The target was a DUF4231 domain-containing protein, and the binder was a minibinder of 87 residues.

Target sequence: MKWGIRNKKKQLNKFENKKVNISDDKKKKQQDKLLKLYKQRKEANWYAANALIAAAITIPIGALMTTSYNNTIAKAGEALITSSGLAAATAGAYAGQSISLKNEQKRLQARYGHSLDESNMKYHPLKGTISYGQKGK
Starting binder sequence: SKEEIQRLYDKIAPLSFRAQGYPARIIGLLFRYLRVAATARSDADMEELKRINDQINATTKDLVANVAIFAQTLDQLGQAQAEEAAQ

Every structure and every verdict on binding described here was computed from a predicted interface, and none was measured.

The first mutant carried N53Y + N57Y, both on helix 2 of the binder. Asn53 hydrogen-bonded to the target's Asn70 and Thr72 and packed against Thr72, while Asn57 only grazed Thr72. The paired edits seemed to diminish predicted affinity by a large margin, and the incumbent was kept. Neither tyrosine could be placed with confidence, so the contacts do not explain the result. Two bulky aromatic rings may simply have suited this polar patch less well than two small amides.

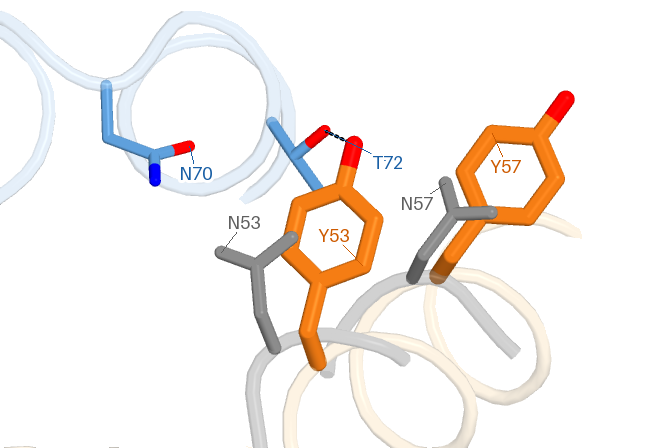
Close-up of N53Y + N57Y, with the old side chains in gray, the new ones in orange and the target's Asn70 and Thr72 in blue. These views use one predicted model apiece and draw its polar contacts as dashes; a bond that most other predictions lack is treated as absent in the text.

The next mutant combined I5M + I56K. Ile5, on helix 1, had no steady contact with the target, and Ile56, on helix 2, packed against the target's Thr72. Once the two edits were introduced, the binder became a much weaker one by prediction, and the incumbent stood. The model gave no reliable position for Met5 or Lys56. A plausible reason is that lysine put a charge where a greasy side chain had been.

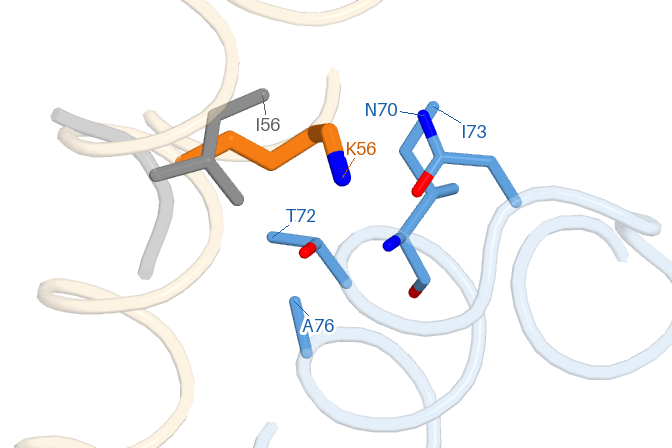
Close-up of I56K, the variant laid onto the earlier design's pose, with the target's Asn70, Thr72, Ile73 and Ala76.

I56K then appeared with a different partner, as L30R + I56K. Leu30, on helix 1, packed against the target's Met65 and Ile73, and Ile56 still lay on Thr72. The predicted affinity was a steep decline from the incumbent, which was retained. Again the interface was not modelled confidently, so no new contacts can be described. Both edits replaced a hydrophobic side chain with a charged one, which probably suited these surfaces poorly, although neither was tried alone.

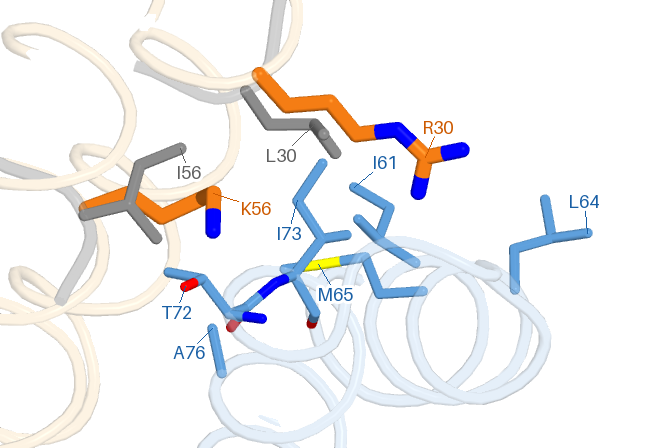
Close-up of L30R + I56K, the variant laid onto the earlier design's pose, with the target's Ile61, Leu64, Met65, Thr72, Ile73 and Ala76.

F17L + P23E changed two positions on helix 1. Phe17 packed against the target's Tyr47, and Pro23 against its Leu80. The mutant was predicted to gain a great deal of affinity for the target, and it became the new incumbent with both edits carried forward. Leu17 reached Trp46 as well as Tyr47. Glu23 kept Leu80, added Thr58 and hydrogen-bonded to Ser83. The binder's Gln20 also gained a hydrogen bond to Asn50, while the backbone hydrogen bond from Ala19 to Ser83 and the contact of Ile27 with Leu80 were lost. The likely benefit of glutamate was a polar partner for Ser83, but the two edits were not separated.

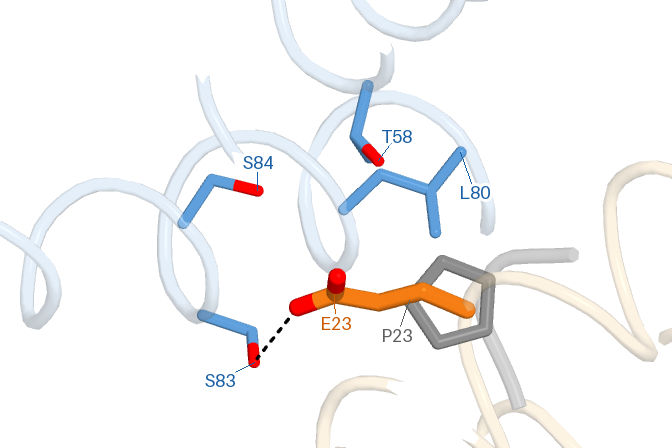
Close-up of P23E with the target's Thr58, Leu80, Ser83 and Ser84.

Q20M + I27F followed, also on helix 1. In the incumbent, Gln20 hydrogen-bonded to the target's Asn50 and packed against Ala54, and Ile27 packed against Ile61. Predicted binding affinity following the two edits turned out far lower, and they were dropped. Met20 touched Asn50, Ala51 and Ala54, and Phe27 touched Thr58, Ile61 and Leu80, so both side chains made more packing contacts than before. Methionine could not replace the hydrogen bond to Asn50, however, and Glu23 lost its packing on Thr58. The lost polar contact may have mattered more than the added packing.

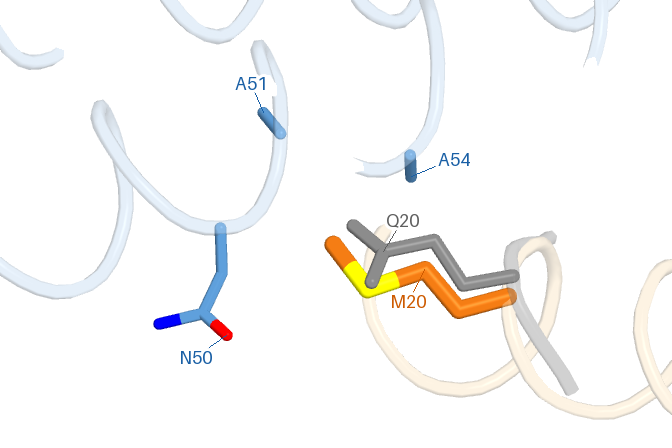
Close-up of Q20M with the target's Asn50, Ala51 and Ala54.

F70Y + L77W lay on helix 2. Phe70 packed against the target's Leu86 and Thr90, and Leu77 barely met Ala93. Modelled in complex with the target, the mutant was seemingly a stronger binder, by a clear margin, and it became the incumbent. Tyr70 kept Leu86 and hydrogen-bonded to Thr90, and Trp77 packed against Ala93. In exchange, Tyr9 on helix 1 lost its contacts with Ala93 and its backbone hydrogen bond to Tyr94. The tyrosine hydroxyl probably suited Thr90, and the larger tryptophan filled out a thin contact, though the share of each is unknown.

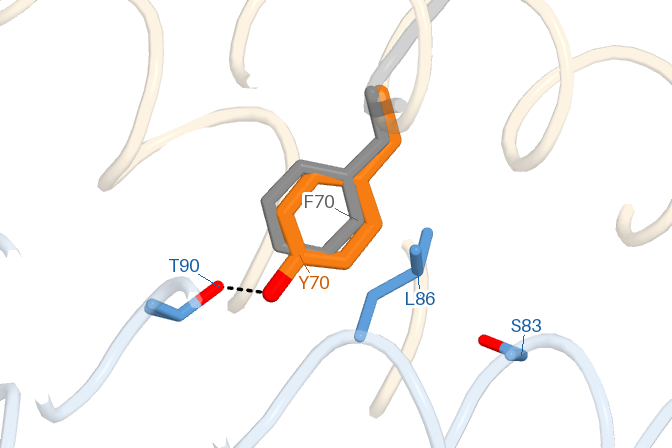
Close-up of F70Y with the target's Ser83, Leu86 and Thr90.

V67I + A71N was built on that design. Val67 packed against the target's Ser83, and Ala71 against its Leu86. The edits seemed to diminish predicted affinity greatly, and the incumbent was kept. The binder settled in a different pose, with Ile67 against Ala93, Tyr94 and Gln97, and Asn71 against Gln97. Asparagine is a poor match for the greasy Leu86, which may have contributed, but the contacts do not show which edit moved the binder.

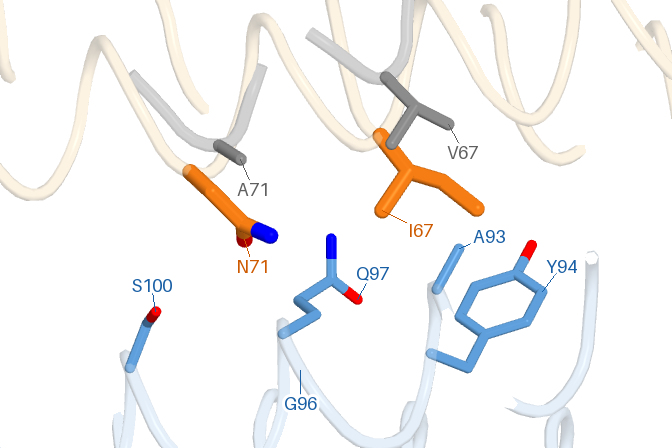
Close-up of V67I + A71N, the old binder laid onto the new pose, with the target's Ala93, Tyr94, Gly96, Gln97 and Ser100.

The next mutant, Y9F + L30F, altered helix 1. Tyr9 packed against the target's Tyr94 and Gln97, and Leu30 against its Met65 and Ile73. Once the edits were introduced, the binder became a weaker one by prediction, and the incumbent stood. Yet Phe9 added Ala93 and a backbone hydrogen bond to Tyr94, and Phe30 added Ile61 and Leu64. The only loss noted was the contact of Leu74 with Ala89, so the contacts leave the decline unexplained.

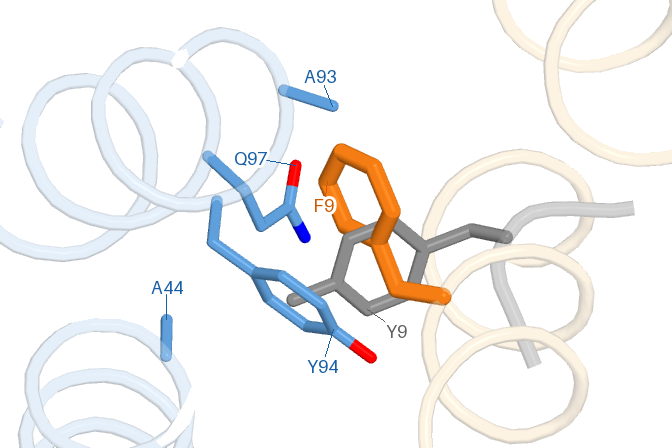
Close-up of Y9F, from the Y9F + L30F mutant, with the target's Ala44, Ala93, Tyr94 and Gln97.

Y9F returned as Y9F + V64E. Val64, on helix 2, scarcely met the target's Ala79, and Tyr9 packed as before. The predicted affinity was a clear decline from the incumbent, which was retained. Phe9 lay against Ala44, Tyr94 and Gln97, while Glu64 still only brushed Ala79. The binder's Lys2 also came close to the target's Arg107, a like charge. A charged glutamate beside a small nonpolar alanine probably brought little benefit.

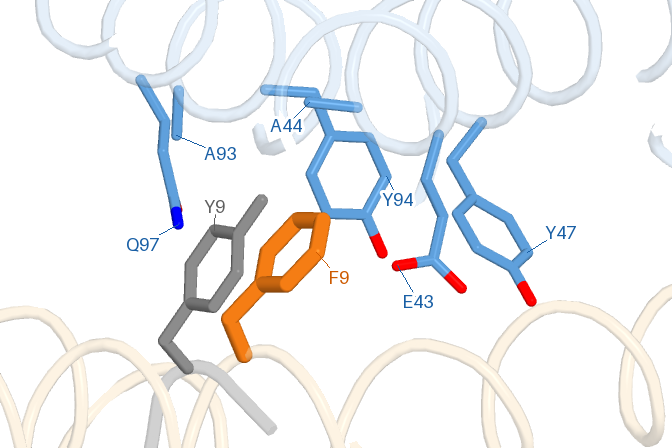
Close-up of Y9F, from the Y9F + V64E mutant, with the target's Glu43, Ala44, Tyr47, Ala93, Tyr94 and Gln97.

Q20E + V64A revisited two positions. Gln20 hydrogen-bonded to the target's Asn50 and packed against Ala54, and Val64 had its slight contact with Ala79. The mutant was predicted to lose much of its affinity for the target, and neither edit was kept. No trustworthy placement emerged for Glu20 or Ala64, so the cause stays open. One possibility is that a charged acid suited this site less well than the neutral amide.

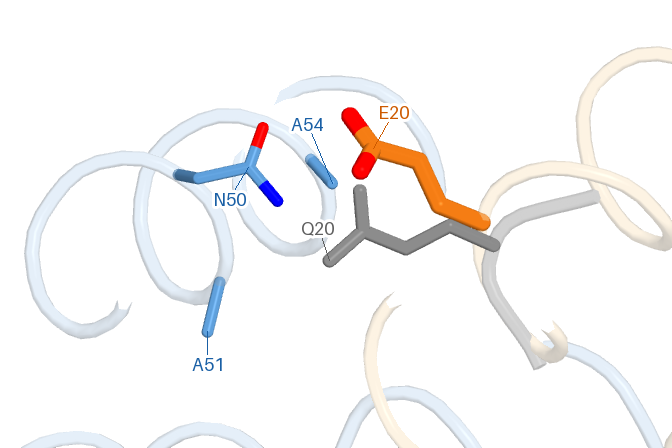
Close-up of Q20E, the variant laid onto the earlier design's pose, with the target's Asn50, Ala51 and Ala54.

Y9R + E23R + I27V + Y33R changed four positions on helix 1. Tyr9 packed against the target's Tyr94 and Gln97. Glu23 hydrogen-bonded to Ser83 and packed against Thr58 and Leu80. Ile27 touched Thr58 and Ile61, and Tyr33 hydrogen-bonded to Asn70 and packed against Ile73. Predicted binding affinity turned out far lower, and the incumbent stayed. Arg9 formed a salt bridge with Glu43, but Arg23 kept only Thr58, Val27 kept only Ile61, and Arg33 hardly met Asn70 or Ile73. The pose shifted, and Gln20 lost its bond to Asn50. One new salt bridge probably could not offset so many losses.

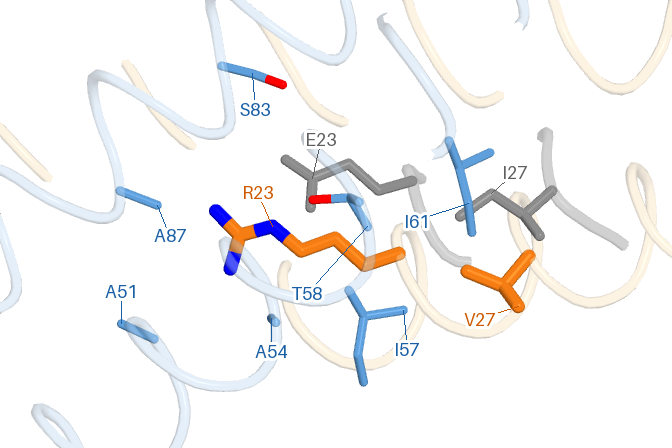
Close-up of E23R + I27V with the target's Ala51, Ala54, Ile57, Thr58, Ile61, Ser83 and Ala87.

A13L + L30I also fell on helix 1. Ala13 packed against the target's Tyr47 and made a backbone hydrogen bond to Tyr94, and Leu30 packed against Met65 and Ile73. Modelled in complex with the target, the mutant was seemingly a much weaker binder, and the incumbent was kept. Leu13 touched Tyr47 and Tyr94 but lost the backbone hydrogen bond, and Ile12 lost Tyr94. Ile30 kept both of its partners. The larger side chain at position 13 may have crowded a close contact.

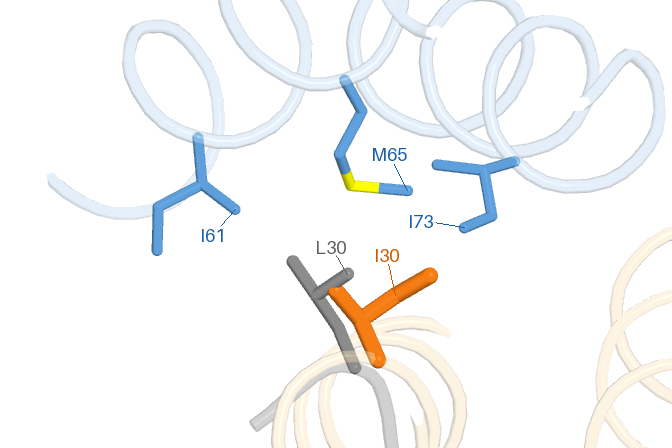
Close-up of L30I with the target's Ile61, Met65 and Ile73.

Y9F + L30F + N53D + V67N joined a pair already seen to two edits on helix 2. Tyr9 and Leu30 had the contacts described above, Asn53 hydrogen-bonded to the target's Asn70 and Thr72, and Val67 packed against Ser83. The four edits seemed to enhance predicted affinity clearly, and all were carried into the new incumbent. Phe9 packed against Ala93, Tyr94 and Gln97, and Phe30 against Ile61, Leu64, Met65 and Ile73. Asp53 kept its predecessor's contacts. The side chain of Asn67 hydrogen-bonded to the backbone of Ala79 and packed against Thr82, Ser83 and Leu86. Since Y9F + L30F alone had ranked lower, the helix 2 edits probably helped, perhaps through the polar reach of Asn67, but they were not separated.

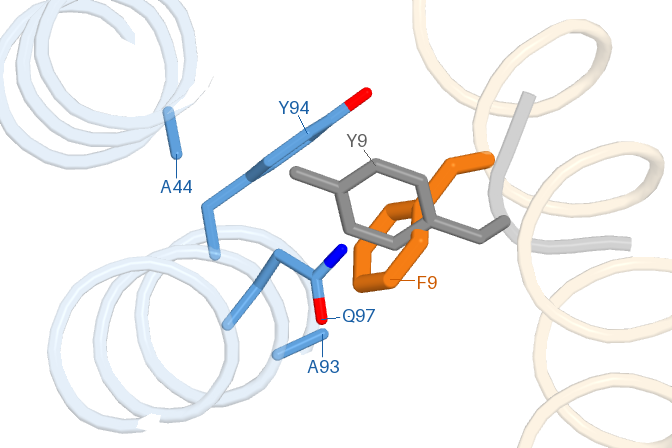
Close-up of Y9F, from the Y9F + L30F + N53D + V67N mutant, with the target's Ala44, Ala93, Tyr94 and Gln97.

F30W + L74K came next. Phe30 packed against the four target residues just named, and Leu74, on helix 2, against Leu86. Once the edits were introduced, the binder became a weaker one by prediction, and they were not kept. Trp30 held all four contacts, and Lys74 touched Leu86 and Thr90. Elsewhere, Phe9 lost Ala93 and its backbone hydrogen bond to Tyr94, and the binder's Asp10 came near the target's Glu43, a like charge. A charged lysine against the greasy Leu86 may also have cost something.

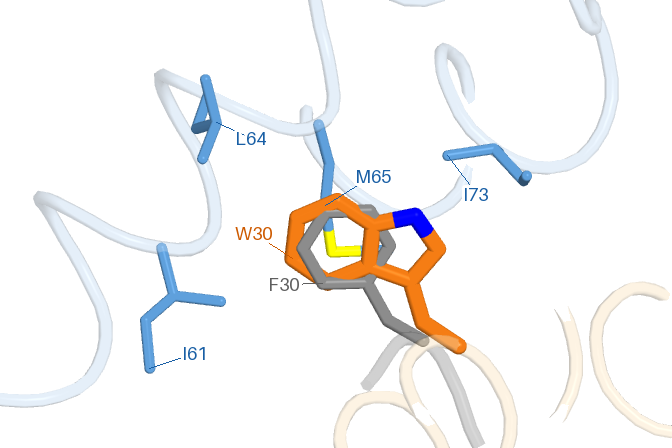
Close-up of F30W with the target's Ile61, Leu64, Met65 and Ile73.

F9Y + L17F + N67Q + Y70H exchanged four contact residues. Phe9 packed against the target's Ala93, Tyr94 and Gln97, Leu17 against Trp46 and Tyr47, and Asn67 and Tyr70 hydrogen-bonded to the backbone of Ala79 and to Thr90, respectively. The predicted affinity showed no real departure from the incumbent, which was retained. Tyr9 lost Ala93, Phe17 kept both aromatic partners, Gln67 added a hydrogen bond to Ser83, and His70 kept Leu86 and Thr90. The replacements were similar in character, so gains and losses probably balanced.

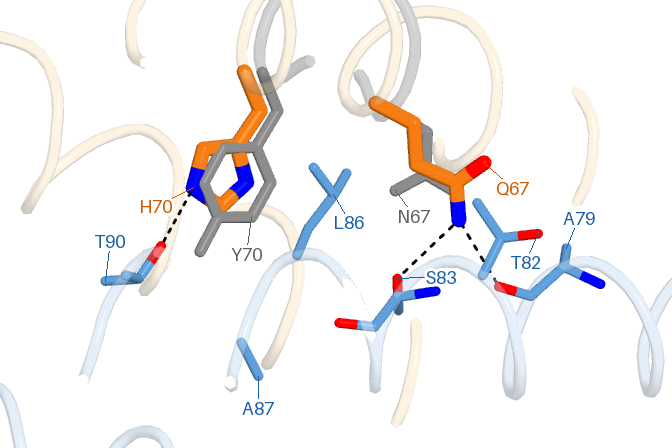
Close-up of N67Q + Y70H with the target's Ala79, Thr82, Ser83, Leu86, Ala87 and Thr90.

L17R + L63Q placed polar groups on both helices. Leu17 packed against the target's Trp46 and Tyr47, and Leu63 against Ala79 and Leu80. The mutant was predicted to lose affinity for the target, and the incumbent stood. Arg17 made no lasting contact, while Gln63 kept Ala79, lost Leu80 and hydrogen-bonded to Ser83. Ala13 also lost Tyr47. Exchanging hydrophobic packing for charge and polarity probably did not pay here.

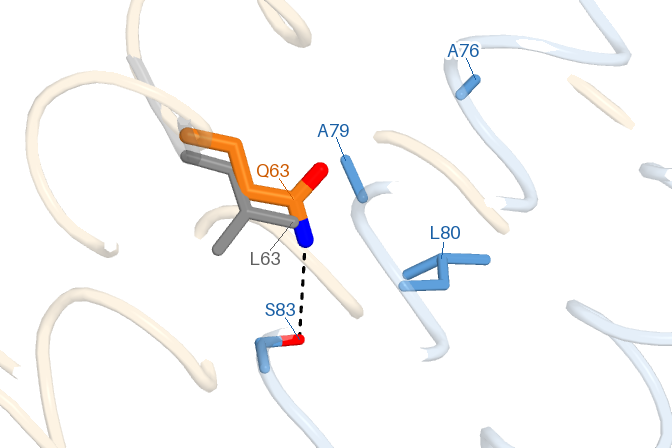
Close-up of L63Q with the target's Ala76, Ala79, Leu80 and Ser83.

The best design overall was therefore the Y9F + L30F + N53D + V67N mutant, which also carried F17L, P23E, F70Y and L77W. It was predicted to bind far better than the starting design.

Final binder sequence: SKEEIQRLFDKIAPLSLRAQGYEARIIGLFFRYLRVAATARSDADMEELKRIDDQINATTKDLVANNAIYAQTLDQWGQAQAEEAAQ

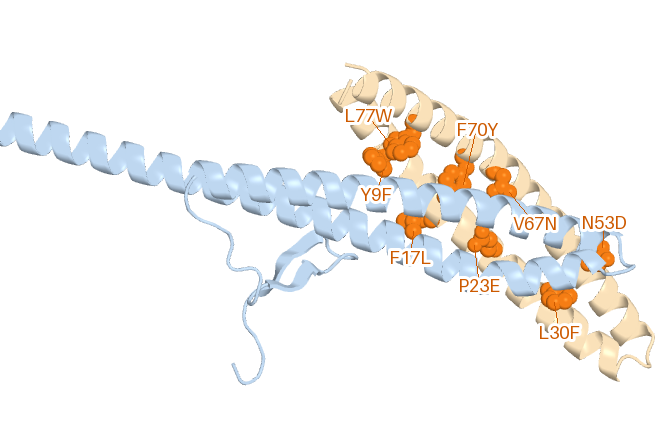
The whole final complex, with the target in pale blue, the binder in pale orange and the side chains that differ from the start as orange spheres.

Taken together, the predictions favored a binder that laid two helices along the target's helical surface, greasy where the target was greasy and polar at a few defined points. On helix 1, position 17 called for a hydrophobic side chain against Trp46 and Tyr47, and position 30 for a hydrophobic one, with phenylalanine in the best design, against Ile61, Leu64, Met65 and Ile73. Position 20 favored glutamine, which bonded to Asn50, and position 23 favored glutamate, near Thr58 and Ser83. Position 13 seemed best left small, and position 9 aromatic, with little to choose between phenylalanine and tyrosine.

On helix 2, position 53 favored a small polar side chain facing Asn70 and Thr72, and position 67 an amide that could reach the backbone of Ala79. Position 70 favored an aromatic ring able to hydrogen-bond to Thr90, position 77 a large aromatic against Ala93, and positions 56, 63 and 74 hydrophobic residues. The predictions spoke against charge at positions 17, 30, 56 and 74, and against arginine at 9, 23 and 33. Most of these lessons came from edits made together, so the weight of any single position remains uncertain.